The target is UPF0125 protein PO78_655 from Pseudomonadota: MKISVSYAHPDKPAWMRLEVDEGCTLRAAIERSGILGRYEDIDLERNKVGIFGKIKALDTVLAEGDRVEIYQPIVIDPKTAPRRKRTGGDGAAEAEGPGGG

The starting nanobody, numbered sequentially rather than by an antibody scheme: EVQLVESGGGLVQPGGSLTLSCAASGFTFSDYVMAWYRQAPGKKRELVAGINDDGETMYMDSVKGRFTISRDNAKNSVYLQMNSLRAEDTAVYYCARLILIDDFGIFSPDSWGQGTLVTVSS

Co-folded model of the target and the binder:
């Protein structure tokens, strides 16, 4: 199936088209594209990824024509940890609401 | 021979809007990826938005949802509609032509306009 991978890098953006097997995940597509060897700043543990502008998990199964996007890393101050307001730490939904900033 | 001429910059309040235009000449405009870059004081020139020859767009996260890049191949022009402007958007904005630099789909600027200043200040 045909998909695309893009990366809005501040210097040299990437717009790639590739063909992958049915059942390919978001992670596998990014790895097979070769983009990780081209951009040393991409770290899938820190960069968010998405499909058509919506953030998705790396294990998301792709569909024909999906546009995979790699976003710039969100720089999180490591000293503050992900504690928006002492939420009891029970769940990301309550503790770290997506709009936490 | 490649010429890119930006216009539309100016002074605007936070929350305001501007439309930047870039008139291109000296090449087959419809064949190229075009982009807007910006350079804020003390920073490197960085991508804002890009548009490929098929009309697909990409945006840096800092501008996604606020800026819209578009092109008009009949007028050899690329545009940047900037809405909900913030002080951090203050920069010189540059139109760029991008070229493919490998077989993978990585693009790099090879031609620039002179830039147009956008100042967002209350």
């Amino acid at each position: 199936m045909k998909i695309s991978v893009s990366y809005a890098h501040p210097d040299k953006p990437a717009w790639m088209r590739l063909e992958v097997d049915e059942g390919c995940t978001l992670r596998a597509a990014i790895e097979r594209s070769g983009i990780l060897g081209r951009y040393e700043d991409i770290d899938l543990e820190r960069n968010k990824v998405g499909i058509f502008g919506k953030i998705k998990a790396l294990d998301t199964v792709l569909a024909e024509g999906d546009r995979v996007e790699i976003y710039q890393p969100i720089v999180i101050d490591p000293k503050t940890a992900p504690r928006r307001k002492r939420t009891g730490g029970d769940g990301a939904a309550e503790a770290e609401g997506p709009g936490g900033g | 021979e490649v010429q890119l001429v930006e216009s539309g910059g100016g002074l605007v309040q936070p929350g305001g809007s501007l439309t930047l235009s870039c008139a291109a000449s000296g090449f087959t405009f419809s064949d190229y990826v075009m982009a807007w870059y910006r350079q804020a004081p003390g920073k490197k020139r960085e991508l804002v938005a890009g548009i490929n020859d098929d009309g697909e767009t990409m945006y840096m996260d800092s501008v996604k949802g606020r800026f819209t890049i578009s092109r008009d191949n009949a007028k050899n022009s690329v545009y940047l509609q900037m809405n909900s402007l913030r002080a951090e958007d203050t920069a010189v904005y540059y139109c760029a032509r991008l070229i493919l630099i490998d077989d993978f789909g990585i693009f790099s600027p090879d031609s620039w306009g002179q830039g147009t200043l956008v100042t967002v200040s209350s």

All structures and binding effects here were predicted, not measured.

The first step was G50L+I51Y+E56K in the binder's CDR2. All three original residues grazed target Trp15, and Glu56 also grazed target Arg67. The variant showed a predicted loss in affinity. Leu50 settled against target Pro13 and Trp15, Lys56 lay on Trp15, and Tyr51 found no stable partner. Binder Val33 and Asn52 lost their packing on that tryptophan, so the new contacts may have displaced better ones.

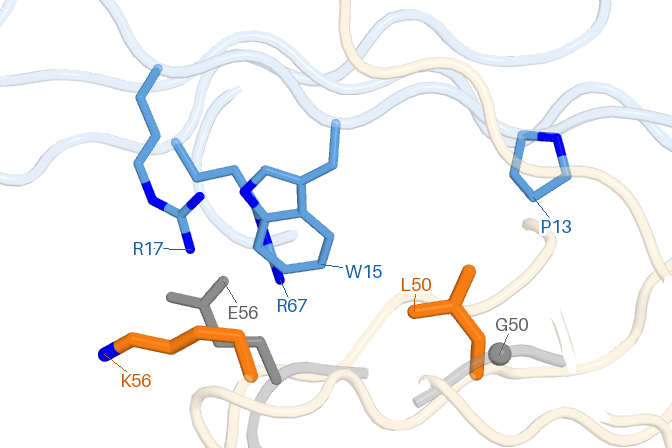
E56K and G50L near target Pro13, Trp15 and Arg67, with old side chains gray, new ones orange and target residues blue. In every panel, a dashed line is a polar contact in that particular model; some don't hold up in repeat predictions, and the text doesn't count them.

Back on the starting design, M58V shortened a side chain that touched target Tyr7, Ala8, Pro13 and Trp15. Predicted affinity stayed about where it was, and the mutation was not kept. Valine held on to Ala8 and Trp15, while binder Met60 came away from target Ala8, Pro10 and Gln72. The lost contacts apparently mattered little on balance.

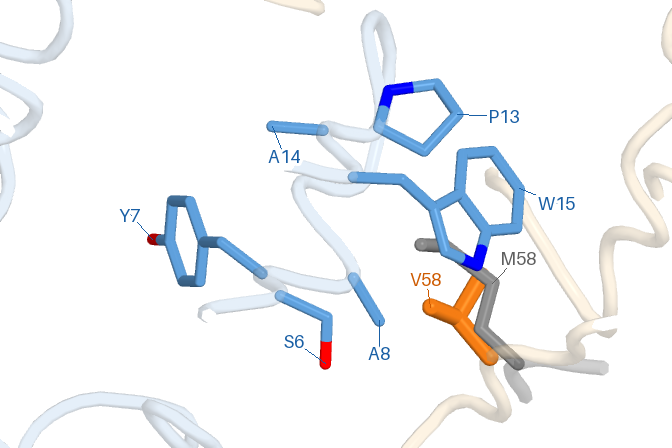
M58V beside target Tyr7, Ala8, Pro13 and Trp15.

G50R+L98I+P109H changed the glycine near target Trp15, a leucine resting on target Pro13 and a proline skimming target Asp11. The short version: likely much worse binding. No reliable bound arrangement emerged. Arginine may have crowded the space left by glycine, but the three effects could not be separated.

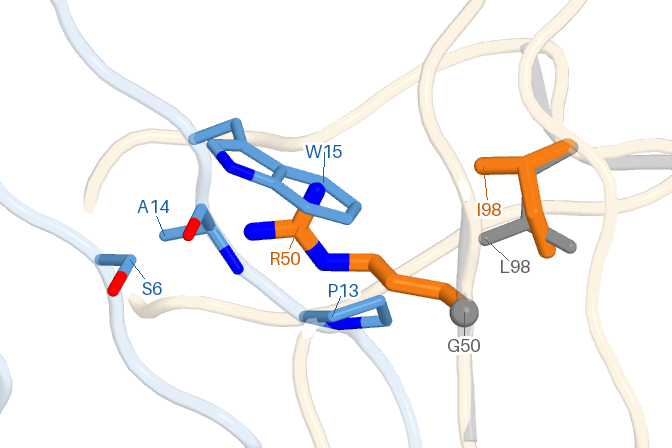
G50R and L98I overlaid on the earlier pose, near target Pro13 and Trp15.

In N52F+I101Q, the outgoing asparagine had lain against target Trp15 and the isoleucine against target Lys12. The variant was predicted to fall far short of the working design. It could not be placed with confidence, so crowding by the phenyl ring and lost nonpolar contact with the lysine's stem were only possibilities.

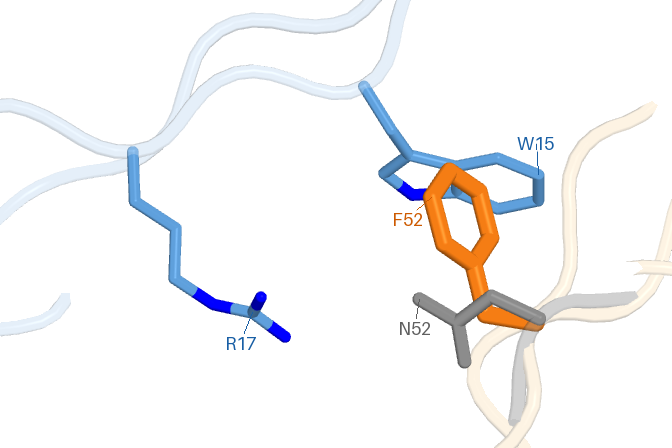
N52F overlaid on the earlier pose, near target Trp15 and Arg17.

N52V+T57W replaced the same asparagine and a threonine that brushed target Trp15 and Arg67. The binder's predicted hold loosened. The pose was too uncertain for contacts to explain why, though this step shared the removal of binder Asn52 with the previous one.

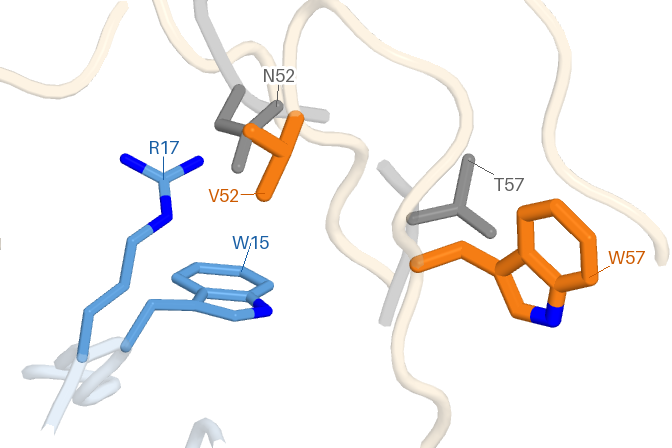
N52V and T57W with target Trp15 and Arg17.

V33P+I51L altered a CDR1 valine packed against target Trp15 and a CDR2 isoleucine that only just reached it. Relative to the starting sequence, this made a better predicted binder, which became the working design. Both new residues touched Trp15 lightly, but binder Leu98 now packed against it, while binder Met60 lost its contacts. Proline restricts the backbone and may have helped the loops settle around the indole, though neither mutation was tested alone.

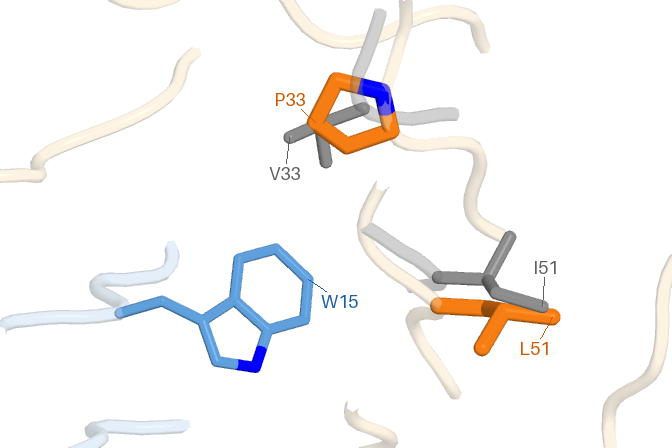
V33P and I51L around target Trp15.

Next came F104I in CDR3, where the phenyl ring covered target Met16, Ser33, Gly34 and Arg38. The variant gave a computed gain in affinity and was carried forward. Isoleucine kept Met16 and Arg38, and neighboring binder Asp103 gained a salt bridge to that arginine. The smaller hydrophobe plausibly let the charges approach each other.

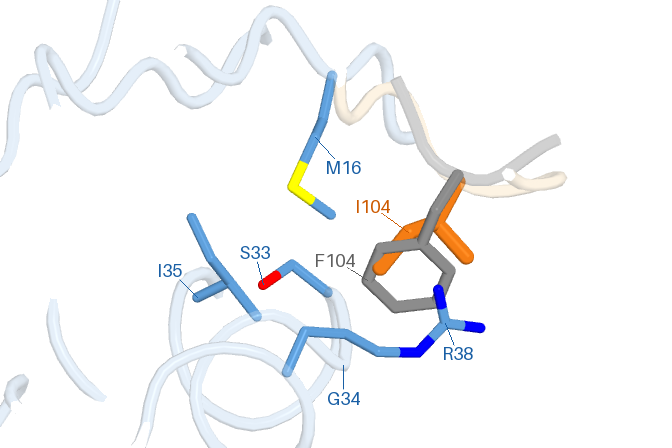
F104I among target Met16, Ser33, Gly34 and Arg38.

E56Q+D103F neutralized two binder acids: Glu56, by now resting on target Trp15, and Asp103, paired with target Arg38. Modelled affinity hardly moved, and the working design stood. Gln56 stayed on Trp15, Phe103 scarcely reached Arg38, and binder Ser108 left target Lys12. The Asp103 bridge thus looked dispensable, unless the glutamine offset its loss, and may not have been the whole reason for the previous gain.

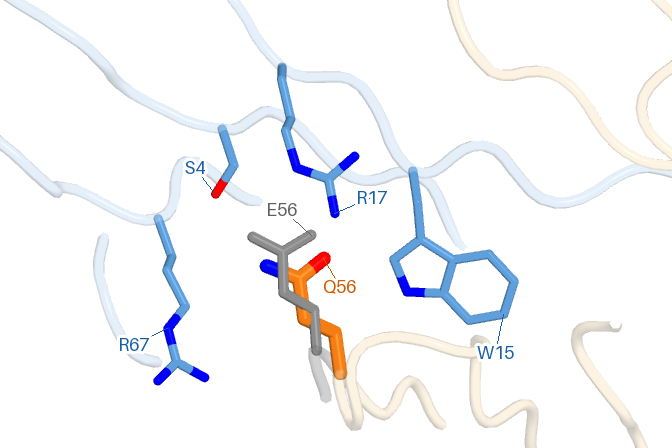
E56Q near target Trp15, Arg17 and Arg67.

P33V+I104L+I106T reverted the proline at the edge of target Trp15 and replaced two isoleucines, one on target Met16 and Arg38, the other on target Arg38 and Tyr39. In short, binding was likely far worse. Val33 regained Trp15 and Leu104 added target Gly34, but Thr106 made only glancing contacts, and binder Leu98 slid from Trp15 to target Pro13. Undoing the arrangement around the tryptophan may have contributed, as may the thinner packing at binder position 106.

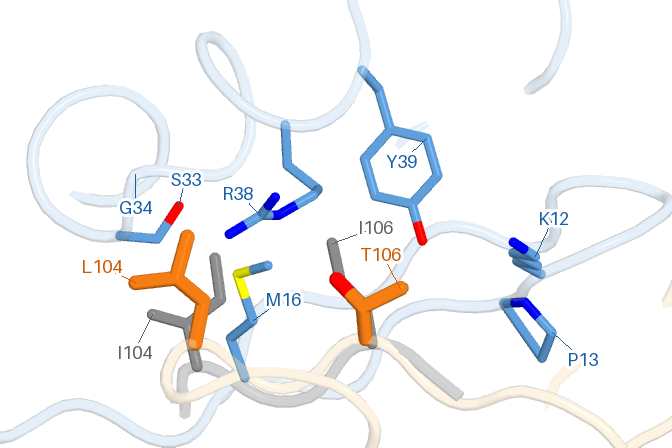
I104L and I106T with target Met16, Gly34, Arg38 and Tyr39.

E56I+M58V+I106T changed the glutamate on target Trp15, the methionine spanning target Tyr7, Ala8, Pro13 and Trp15, and the isoleucine on target Arg38 and Tyr39. This variant outperformed the working design in the prediction and replaced it. Ile56 packed against target Trp15 and Arg67, with a backbone hydrogen bond to Trp15. Val58 kept Ala8 and Trp15, and Thr106 again touched only lightly. Binder Pro33 closed onto Trp15, binder Asp53 paired with target Arg17, and binder Met60 regained Ala8. Since M58V had been neutral earlier, a hydrophobe beside the indole at position 56 was a tempting explanation, but no variant isolated it.

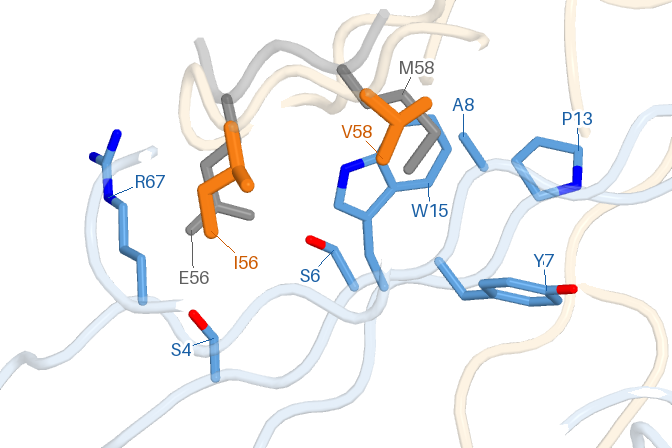
M58V and E56I with target Ala8, Trp15 and Arg67.

P33K+G105L+T106W replaced the proline on target Trp15, a glycine whose backbone hydrogen-bonded to that residue's backbone, and the lightly engaged threonine. The predicted hold loosened sharply, leaving no trustworthy pose. Added bulk in CDR3 could have obstructed the backbone pairing, and lysine may have suited the indole poorly.

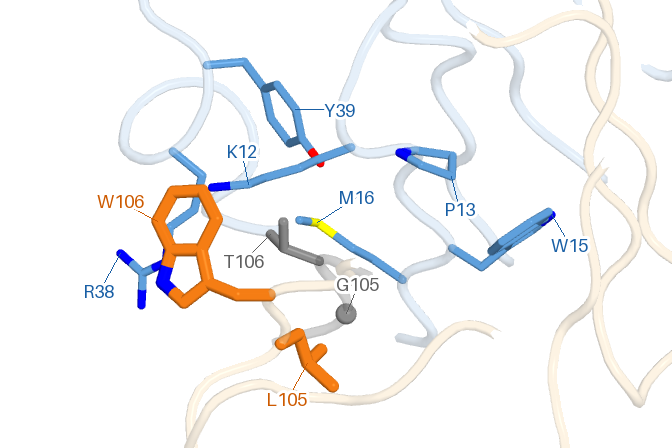
T106W and G105L overlaid on the earlier pose, near target Trp15, Met16, Arg38 and Tyr39.

G50F+N52V+F107Y changed three binder residues around target Trp15: Gly50 grazed it, while Asn52 and Phe107 packed against it. Phe107 also shared a backbone hydrogen bond with target Pro13. Relative to the working design, the result was a poorer predicted binder. Phe50 reached Pro13 and Val52 stayed on Trp15, but Tyr107 kept only its backbone bond. Despite new contacts elsewhere, the binder lost its Pro33 packing, Ile56 hydrogen bond and Asp53 salt bridge, suggesting a disturbed fit around the tryptophan.

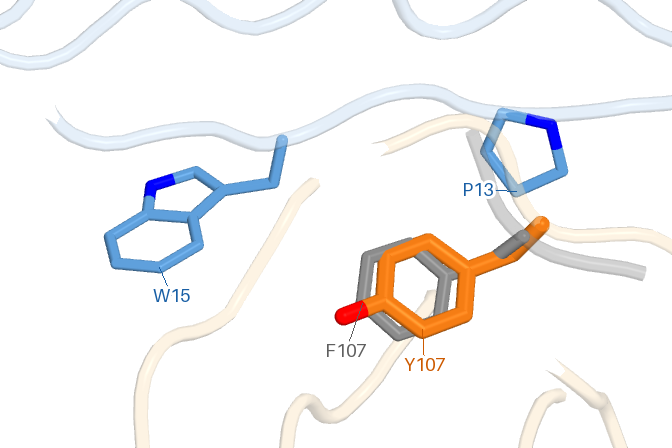
F107Y beside target Pro13 and Trp15.

I101S+D102T put small hydroxyl side chains where isoleucine had leaned on target Lys12 and aspartate had paired with target Arg38. The variant showed a large predicted loss in affinity. Its placement was uncertain, but giving up nonpolar packing and a complementary charge together was a plausible cause.

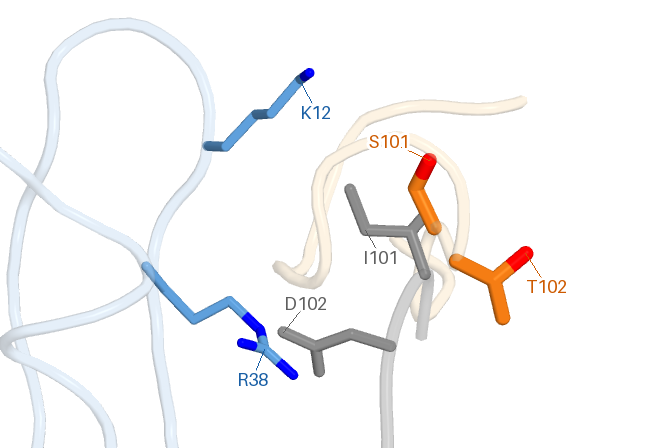
I101S and D102T overlaid on the earlier pose, near target Lys12 and Arg38.

G55S+V58F+P109K changed the valine on target Ala8 and Trp15, plus a glycine and a proline in faint contact with target Arg67 and Asp11, respectively. Computed affinity fell steeply, with no dependable pose to inspect. A rigid ring may not have fitted where methionine and valine did, or binder Pro109 may have been supporting the shape of CDR3.

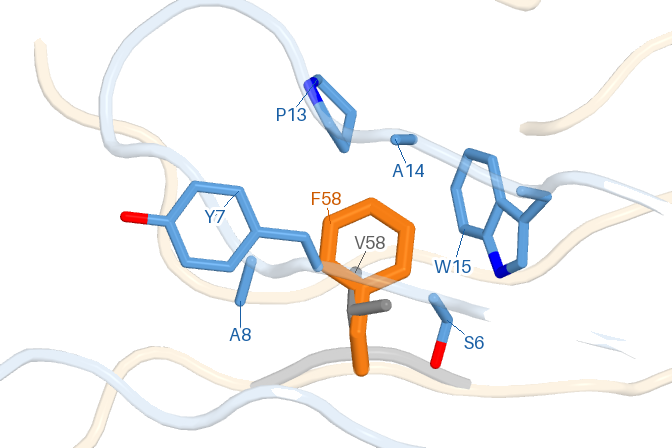
V58F overlaid on the earlier pose, near target Ala8, Pro13 and Trp15.

I56E+F107H restored glutamate where isoleucine lay on target Trp15 and Arg67, and swapped the phenyl ring on Trp15 for an imidazole. The short version: likely worse binding. Glu56 kept the packing and hydrogen-bonded to target Ser4, but lost the backbone bond to Trp15. His107 held target Pro13 and Trp15, while binder Asp53 lost its salt bridge and binder Met60 lost packing. More polar side chains probably suited the indole's surroundings less well.

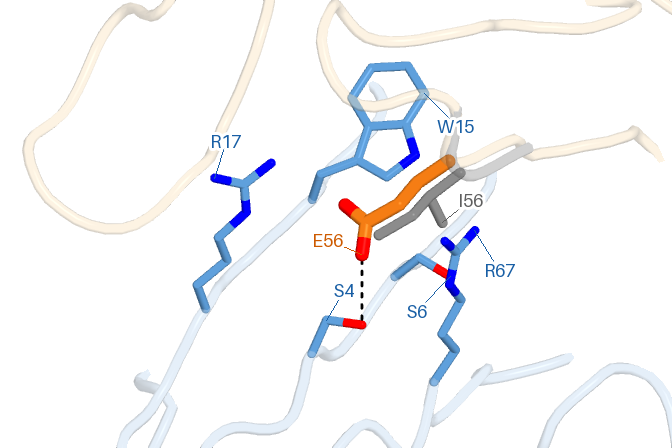
I56E near target Ser4, Trp15, Arg17 and Arg67.

L51F+V58A+Y59A enlarged a leucine skimming target Trp15, and trimmed both the valine on target Ala8 and Trp15 and a tyrosine just touching Ala8. The variant was predicted to underperform the working design by a wide margin. The new residues kept the same partners, although binder Pro33 and Met60 lost packing. Contacts explained little of so large a drop; the support of CDR2 within the nanobody may have suffered.

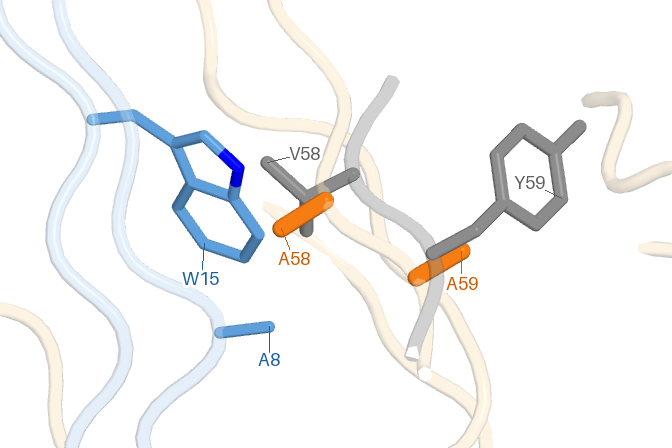
V58A and Y59A near target Ala8 and Trp15, with the old binder overlaid on the new pose.

G55Y added a large ring where glycine had just reached target Arg67. The modelled hold was essentially unchanged, and the mutation was left out. Tyrosine also merely brushed Arg67, suggesting room at this position but little to grip.

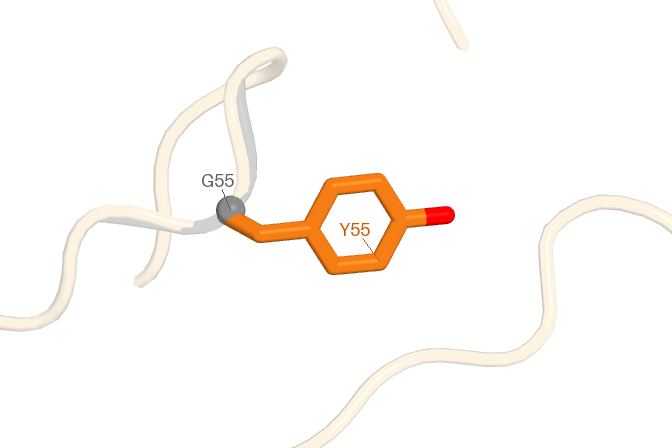
G55Y with the old binder overlaid on the new pose and no target residue close enough to draw.

The best design overall was V33P+I51L+E56I+M58V+F104I+I106T, predicted to bind far better than the start and with a confidently modelled interface: EVQLVESGGGLVQPGGSLTLSCAASGFTFSDYPMAWYRQAPGKKRELVAGLNDDGITVYMDSVKGRFTISRDNAKNSVYLQMNSLRAEDTAVYYCARLILIDDIGTFSPDSWGQGTLVTVSS

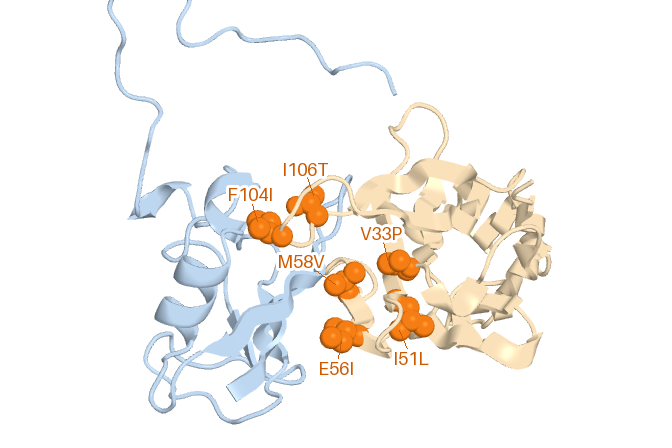
The final complex, with the target pale blue, the binder pale orange and the mutated side chains as orange spheres.

The predictions favored a snug, largely nonpolar surround for target Trp15, supplied by binder Pro33, Asn52, Ile56, Val58, Leu98 and Phe107. Backbone hydrogen bonds tied binder Gly105, Phe107 and framework Leu47 to target Trp15, Pro13 and Pro10, respectively. Acids faced the target's arginines, with binder Asp53 and Asp54 at Arg17, and Asp102 and Asp103 at Arg38. Isoleucine over phenylalanine at binder position 104 was the only gain traced to a single mutation. Binder position 58 accepted methionine or valine, and 55 tolerated tyrosine.

On the binder, the predictions disfavored bulk at Gly50 or Gly105, phenylalanine or alanine at 58, more polar rings at 107, polar replacements for Ile101, and loss of Asn52, Asp102 or Pro109. Those warnings all came from combined mutations, so each is tentative on its own.